The target is a bacterial integron gene cassette protein, or possibly one domain of it: MSEYKFTQYFENDVLLKRPYLKKEWCIRVIQNPLKCEPQENNRFRFWGIIPEFDNKILRVITLENKTTIHNAFPDRRFKL

The starting antibody Fv has these heavy chain (HC) and light chain (LC) variable domains: VH: EVQLVESGGGLVQPGGSLRLSCAASEFTLKKDPMSWVRQAPGKGLEWVSVIISSDIIFYADSVKGRFTISRDSSKNTLYLQMNSLRAEDTAVYYCARGYVYYGFDYWGQGTLVTVSS VL: DIQMTQPPSPLFASVGDRVTITCRASQSIFFGLAWYQQKPGKAPKLLIYKASTLQSGVPSRFSGSGSETEFTLTISSLQPDDFATYYCQQVRVRGSTFGQGTKVEIK

The predicted pose of the binder on its target:
């Protein structure tokens, strides 16, 4: 149904710096987030738990459409 | 092997309080999301609450403000503090290990709470 | 709030029948659906997660399919051990909901 895309920055920089990330994880976080809120530059940030990664909280940042993933990283300081 | 055992159920009057405990024989409570699920006699399953971490907790609307989920990692025990109990809270209460994307893979056998005059 | 709807109980069947149980979500849950089996006096048992992935130790006659809003649990050849109540569950982290249950009874 929905198509998910990844920016060149995600492909070329984020995955290079964080090779442990899985694109599947980012999609799951967007689909079932703990929290979602807008941020600067017409982007959205999502948080979700990743069971395969020791239940760490992942922050995922999308473009305005909420389906193009721009950035993702573990967020140790997340609070609701 | 993970085993979950609930305790603390019993008969209580409306408006009363109970604290349920869920003990794990192998430790999974420190990191894993844990839930309480209840089932009224002859009825279906109703999710009650989840604790993901000390800072990340959710409740069903039917119990918000009355029930409090918590855990004590040193005792490897999950708790449900139930206050202001009502007749509709009568149910078998299960604790369950719930990975967010994988459903609830381990369940206890339940403890019965009866709220009646 | 996501409502999960299952067909009315009971569903009557005989040993050897192909049994299908449907579950509908009030809005898209993508693949975030689990199926459980429950027998009287026992805790539920996880059968299927992520709509179609069989849990370890569950017989291969059980299968799940569907996505978004419509999901199906299938028992390819009903066995005596399969007479039970089946629940679907949407597995959102902020709050999960179960279907009402579908009891499979002997015809």
């Amino acid at each position: 149904m929905s198509e998910y895309k990844f920016t060149q920055y995600f492909e070329n920089d984020v995955l290079l710096k964080r090779p442990y990330l899985k694109k599947e994880w980012c999609i799951r976080v967007i689909q079932n987030p703990l929290k979602c809120e807008p941020q600067e530059n017409n982007r959205f940030r999502f948080w979700g738990i990743i069971p395969e990664f020791d239940n760490k909280i992942l922050r995922v940042i999308t473009l305005e459409n909420k389906t193009t993933i721009h950035n993702a990283f573990p967020d140790r300081r997340f609070k609701l | 092997e993970v085993q979950l055992v609930e305790s603390g159920g019993g008969l209580v009057q409306p408006g009363g309080s109970l604290r349920l405990s869920c003990a794990a024989s192998e430790f999974t409570l420190k990191k894993d999301p844990m839930s309480w699920v209840r089932q009224a006699p002859g009825k279906g399953l109703e999710w009650v609450s989840v604790i993901i971490s000390s800072d990340i907790i959710f409740y069903a609307d039917s119990v918000k403000g009355r029930f409090t989920i918590s855990r004590d990692s040193s005792k490897n025990t999950l708790y449900l503090q139930m206050n202001s109990l009502r007749a509709e809270d009568t149910a078998v209460y299960y604790c369950a290990r719930g990975y967010v994307y994988y459903g609830f893979d381990y369940w206890g056998q339940g403890t019965l709470v009866t709220v009646s005059s | 709030d996501i409502q999960m709807t299952q067909p009315p109980s009971p569903l009557f069947a005989s040993v050897g029948d192909r049994v299908t149980i449907t579950c509908r979500a009030s809005q898209s849950i993508f693949f975030g659906l689990a199926w459980y089996q429950q027998k009287p006096g026992k805790a539920p048992k996880l059968l299927i997660y992520k709509a179609s992935t069989l849990q370890s130790g569950v017989p291969s006659r059980f299968s799940g399919s569907g996505s978004e809003t419509e999901f199906t649990l299938t028992i390819s050849s009903l066995q005596p051990d399969d007479f039970a109540t089946y629940y679907c569950q949407q597995v959102r982290v902020r709050g999960s909901t179960f279907g009402q249950g579908t009891k499979v009874e002997i015809k």

The site includes helical Arg28 and Gln31, strand residues Leu34, Ile49 and Asn55, and loop residues Asn32, Pro51, Phe78 and Leu80. Numbering is sequential along each chain. Antibody residues always carry HC or LC, and all others belong to the target. Every structure and binding effect here is computed, not measured. Each mutant is built on and compared with the reference, the best design so far.

We begin with HC I57M + HC Y102L. HC Ile57 only grazes Leu80, while HC Tyr102 packs against Pro51 and hydrogen bonds to Glu52. The predicted effect on binding is negative. The methionine still grazes Leu80, but the leucine makes no lasting contact, and neighbouring HC Tyr101 leaves Pro51. Losing the ring and hydroxyl is the likelier cause, though the changes are not separated.

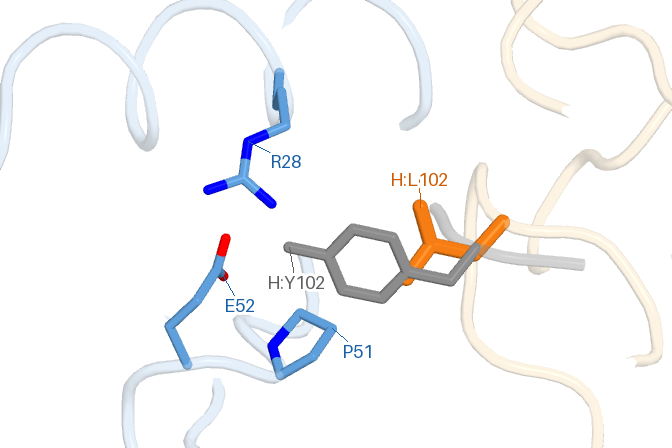
HC Y102L is shown near Arg28, Pro51 and Glu52, with the old side chain gray, the new one orange and target residues blue. Only one of the repeated predictions is pictured each time, with dashes for its possible hydrogen bonds; the text counts only contacts that most of the models share.

HC I56N replaces an isoleucine nestled against Leu34, Phe78 and Leu80. It is instructive because it is predicted to impair binding severely. The mutant has no reliable bound pose. Asparagine is similar in size but polar, and this greasy patch probably offers its amide nothing in exchange for lost water.

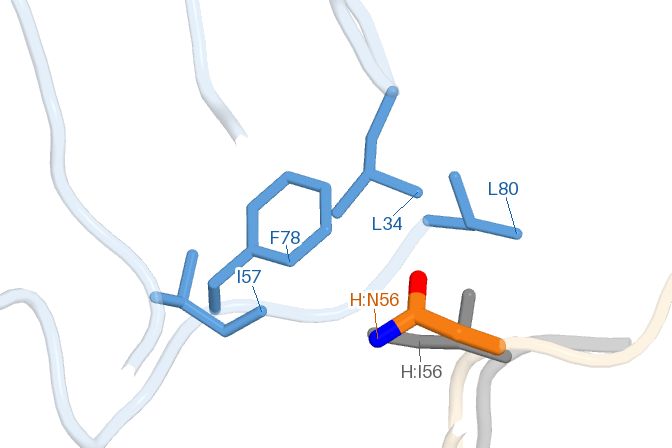
HC I56N is overlaid on the reference pose beside Leu34, Ile57, Phe78 and Leu80.

HC I56E + HC Y102E puts acids in place of that same isoleucine and the tyrosine touching Pro51 and Glu52. This mutant should bind far less avidly than the reference, and its placement is uncertain. Either change could be responsible: one would bury a charge among hydrocarbons, and the other could repel Glu52.

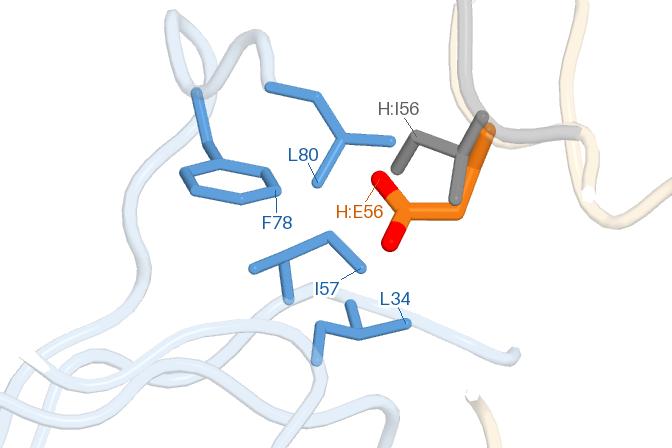
HC I56E is overlaid on the reference pose among Leu34, Ile57, Phe78 and Leu80.

In HC D32Y + HC F58L, the outgoing aspartate hydrogen bonds to Asn55 and the phenylalanine covers Leu34 and Leu80. Predicted binding drops sharply, and no trustworthy pose emerges. Tyrosine may crowd its surroundings, or leucine may cover too little of the hydrophobic patch.

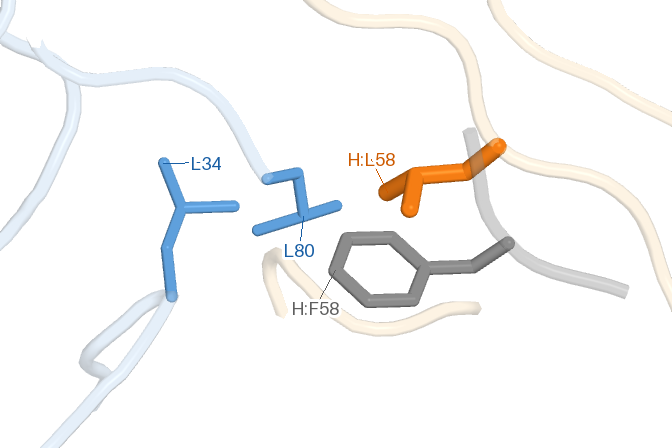
HC F58L is shown with Leu34 and Leu80.

LC F30Y adds a hydroxyl to a ring that rests on Gln31. In the model, it behaves as a binder about equivalent to the reference, which stays in place. Tyrosine rests on Gln31 too, suggesting that the ring does the work and the hydroxyl adds little.

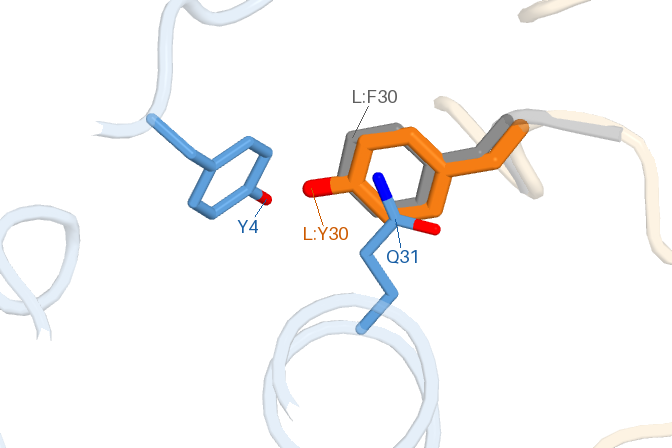
LC F30Y is shown near Tyr4 and Gln31.

HC D55P + HC Y101G + LC R94H spans three loops. HC Asp55 forms a salt bridge with Lys79, HC Tyr101 packs against Arg28, Asn32 and Pro51, and LC Arg94 lies on Leu34 and hydrogen bonds to its backbone. The computed effect on binding is strongly negative, with no dependable pose. Stripping away the well-connected tyrosine is plausibly costly, but blame cannot be assigned.

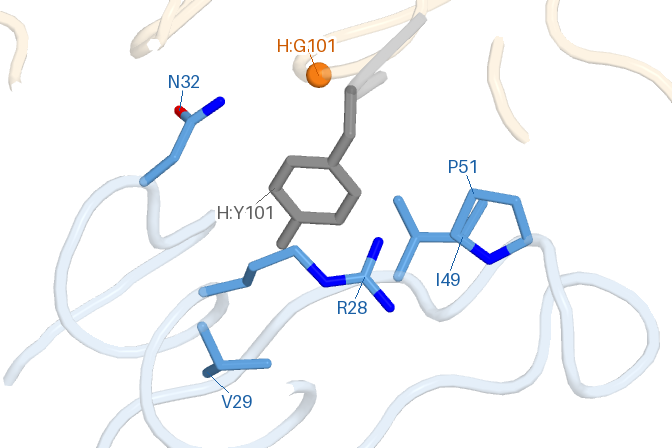
HC Y101G is overlaid on the reference pose near Arg28, Val29, Asn32, Ile49 and Pro51.

LC G32N adds a side chain where glycine makes no stable target contact. It is worth a look because it is predicted to improve binding, and it becomes the reference. LC Asn32 hydrogen bonds to the Gln31 backbone and to the target's Asn32, against which it also packs. LC Val93 gains packing on that target asparagine as LC Arg92 eases away. A small amide, able to donate and accept hydrogen bonds, appears to suit this polar spot.

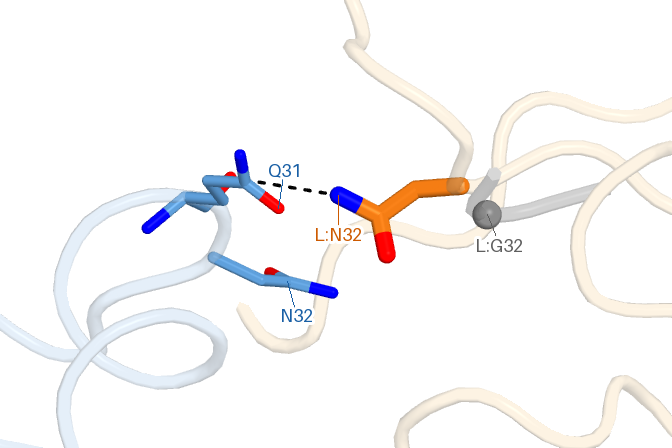
LC G32N is shown with the target's Gln31 and Asn32.

HC F58L + LC N32S + LC R92Y alters the ring on Leu34 and Leu80, the newly added amide, and an arginine that now just brushes the target's Asn32. The mutant should bind much less avidly than the reference. It cannot be placed with confidence. Serine may be too short to keep the amide's bonds, but the other changes could matter as much.

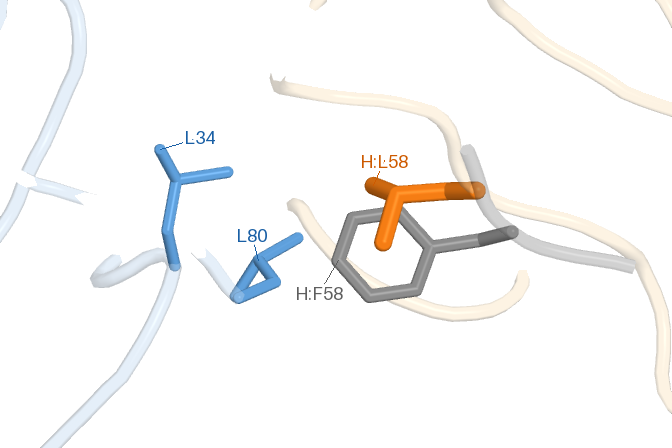
HC F58L is drawn beside Leu34 and Leu80.

HC F58L + LC R92G shrinks the same phenylalanine and removes that lightly engaged arginine side chain. Predicted binding goes down. The leucine keeps Leu80 but loses Leu34, while the glycine still skims the target's Asn32. LC Asn32 also loses its bond to the Gln31 backbone. Small packing gains elsewhere apparently do not compensate, and leucine may be too small to span the patch.

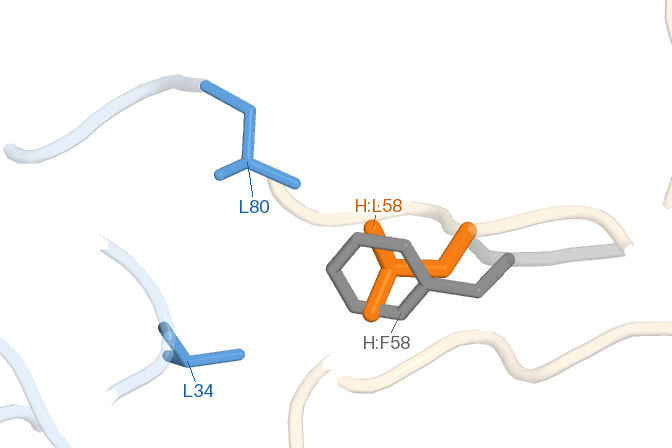
HC F58L appears with Leu34 and Leu80.

HC Y101E + LC V93Q replaces the tyrosine on Arg28, Asn32 and Pro51, along with a valine that packs against Asn32 and Leu34 and bonds to Asn32 through its backbone. The mutant is modelled as a compromised binder. The glutamate forms a salt bridge with Arg28, but gives up Asn32 and Pro51 and sits near like-charged Glu52. The glutamine adds hydrogen bonds to the Asn32 and Ile49 backbones, while the HC Asp55 salt bridge disappears. New polar bonds may simply not repay lost packing and the cost of shedding water.

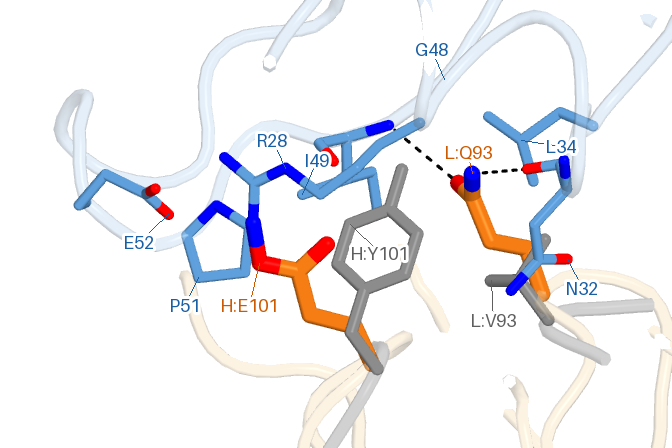
LC V93Q and HC Y101E are shown among Arg28, Asn32, Leu34, Ile49, Pro51 and Glu52.

LC F30L swaps the ring on Gln31 for a branched aliphatic side chain. The expected effect on binding is strongly negative. Leucine still touches Gln31, HC Asp55 loses its salt bridge to Lys79, and HC Ile52 gains packing on Ile49. These shifts hardly explain so large a drop. Since tyrosine is tolerated, a flat aromatic face may be what matters.

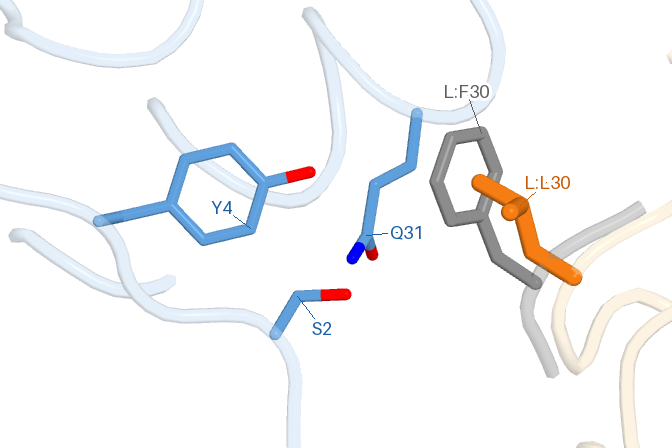
LC F30L is shown near Ser2, Tyr4 and Gln31.

HC D32S + HC P33M changes the aspartate bonded to Asn55 and a proline at the fringe of Ile49. The pair merits attention because it is predicted to improve binding, and both changes enter the reference. The serine only grazes Asn55, the methionine has no persistent contact, and HC Lys31 loses its salt bridge to Asp54. HC Ile52 gains packing on Ile49. The contacts do not really explain the gain, which may come from a relaxed CDR-H1 loop.

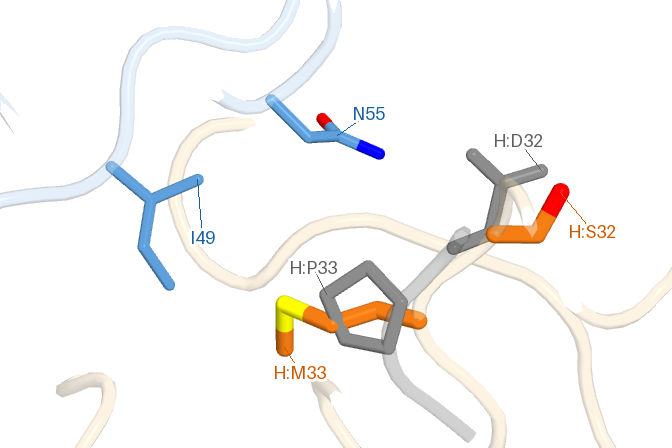
HC P33M and HC D32S are shown with Ile49 and Asn55.

HC F58L + HC Y99D replaces the phenylalanine over Leu34 and Leu80 and a tyrosine lying against Pro51. This mutant should bind less avidly than the reference. Leucine again holds only Leu80, and the aspartate scarcely reaches Pro51. Hydrogen bonds from HC Tyr102 to Glu52, LC Asn32 to the target's Asn32, and LC Arg94 to the Leu34 backbone vanish. Poorer coverage of Leu34 is a recurring suspect.

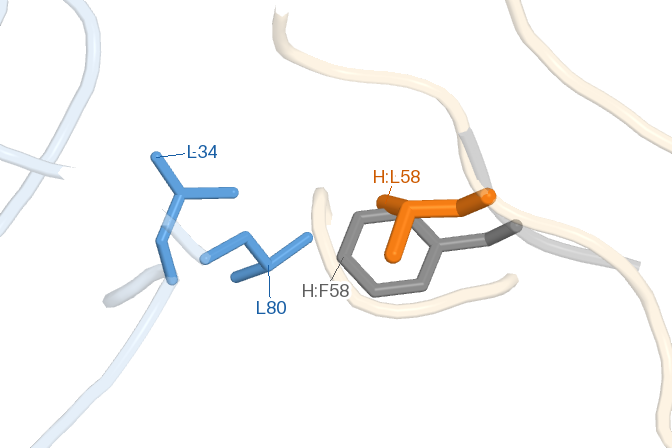
HC F58L is shown alongside Leu34 and Leu80.

HC I52V + LC V91N shortens an isoleucine packed on Ile49 and replaces a valine whose backbone hydrogen bonds to the target's Asn32. Computed binding falls steeply. The pose shifts: HC Val52 touches Leu34 as well as Ile49, LC Asn91 disengages, and HC Tyr102 loses a hydrogen bond to Arg28. The original valine may help position its backbone, though the shortened isoleucine could also contribute.

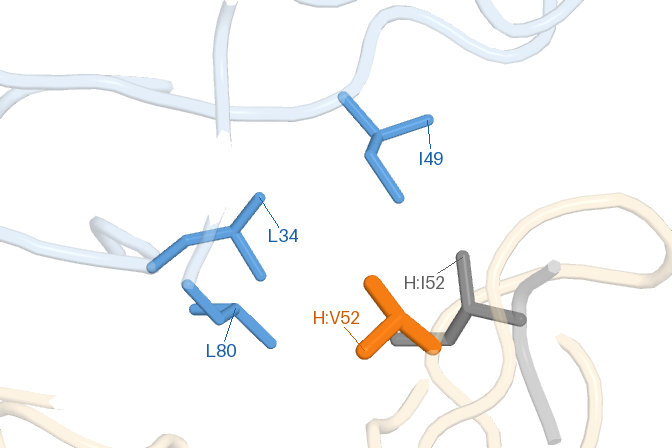
HC I52V is shown with Leu34, Ile49 and Leu80.

LC S96P changes a CDR-L3 serine with no regular target contact. It behaves in the model as a badly compromised binder. Proline makes no contact either, yet HC Ile56 comes off Leu34 and LC Asn32 stops packing against the target's Asn32. The effect is presumably indirect, with the rigid proline distorting a loop that supports the interface.

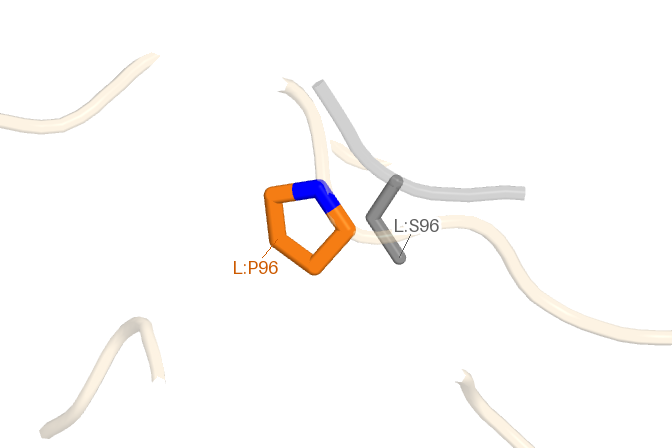
LC S96P is shown with no target residue close enough to draw.

HC I52V + HC F58L + LC R92G trims the side chains on Ile49, on Leu34 and Leu80, and at the edge of Asn32. The predicted effect on binding is markedly negative. The valine touches Ile49 and Asn55, the leucine keeps only Leu80, and the glycine remains marginal. LC Asn32 loses its hydrogen bonds, and HC Tyr102 releases Arg28. Shrinking neighbouring hydrophobic residues together may unsettle the whole fit.

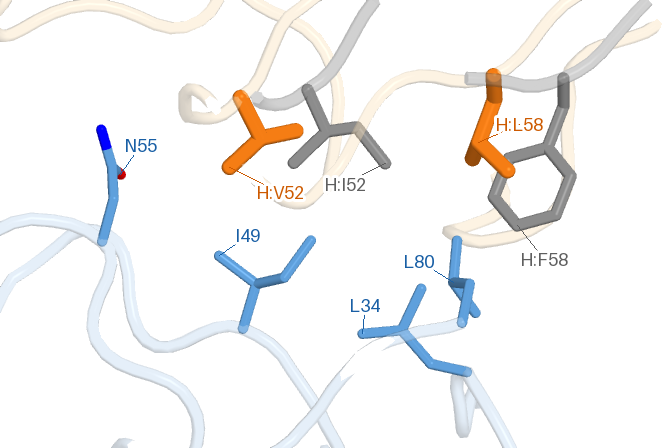
HC F58L and HC I52V are shown with Leu34, Ile49, Asn55 and Leu80.

HC Y99D + LC F31S + LC R92G replaces the tyrosine on Pro51, a phenylalanine on Met1 and the arginine brushing Asn32. It is worth a look because it is predicted to improve binding, and all three changes are kept. The new residues make little or no contact, but HC Tyr101 gains packing on Ile49. HC Tyr102 loses its bond to Glu52, and LC Asn32 its bond to the target's Asn32. Less peripheral bulk may let the central residues settle, although no single change can be credited. HC Y99D and LC R92G fare poorly earlier in the company of HC F58L, which strengthens suspicion of that leucine.

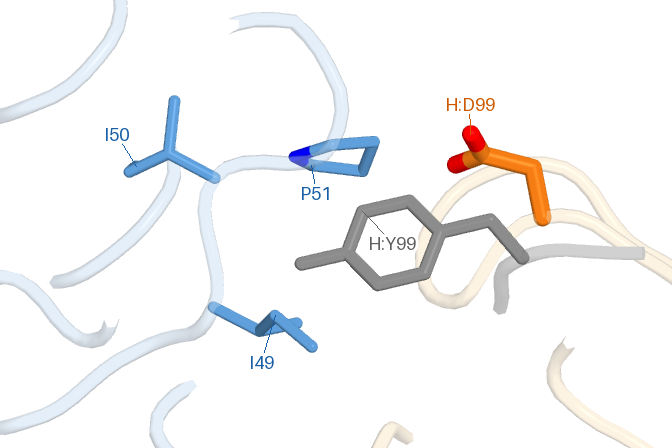
HC Y99D is shown near Ile49, Ile50 and Pro51.

The best design overall carries HC D32S + HC P33M + HC Y99D + LC F31S + LC G32N + LC R92G. It has a confidently modelled interface and is predicted to bind far better than the start.

Its sequence is: VH: EVQLVESGGGLVQPGGSLRLSCAASEFTLKKSMMSWVRQAPGKGLEWVSVIISSDIIFYADSVKGRFTISRDSSKNTLYLQMNSLRAEDTAVYYCARGDVYYGFDYWGQGTLVTVSS VL: DIQMTQPPSPLFASVGDRVTITCRASQSIFSNLAWYQQKPGKAPKLLIYKASTLQSGVPSRFSGSGSETEFTLTISSLQPDDFATYYCQQVGVRGSTFGQGTKVEIK

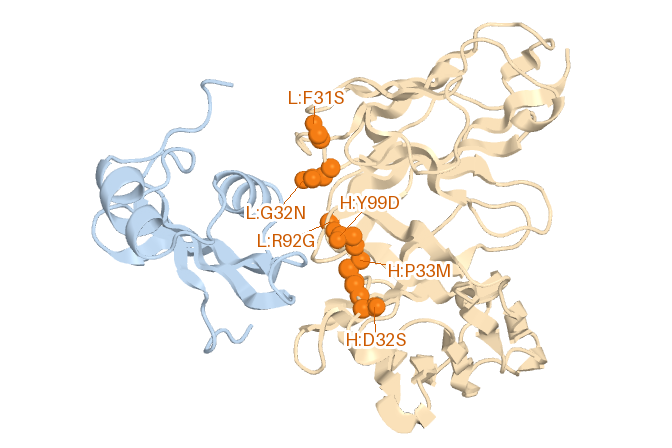
The final complex is shown with the target pale blue, the binder pale orange and the side chains that differ from the start as orange spheres.

Against this target, the predictions favor full hydrophobic coverage: HC Ile56 and aromatic HC Phe58 over Leu34 and Leu80, with HC Ile52 on Ile49. They favor tyrosines in CDR-H3, where HC Tyr101 spans Arg28, Asn32, Ile49 and Pro51 and HC Tyr102 hydrogen bonds to Arg28. Gln31 suits an aromatic ring at LC 30 and a small amide at LC 32 to bond with its backbone. CDR-L3 should keep its shape, so that the backbones of LC Val91 and LC Val93 meet the target's Asn32 and LC Arg94 reaches the Leu34 backbone.

The predictions disfavor polar side chains at HC 56, leucine at LC 30 and proline at LC 96. Mutants with leucine at HC 58, valine at HC 52 or glutamate at HC 101 or 102 also fare poorly, though these changes are never tested alone. Peripheral bulk and the starting salt bridges appear expendable as long as the central packing and backbone hydrogen bonds hold.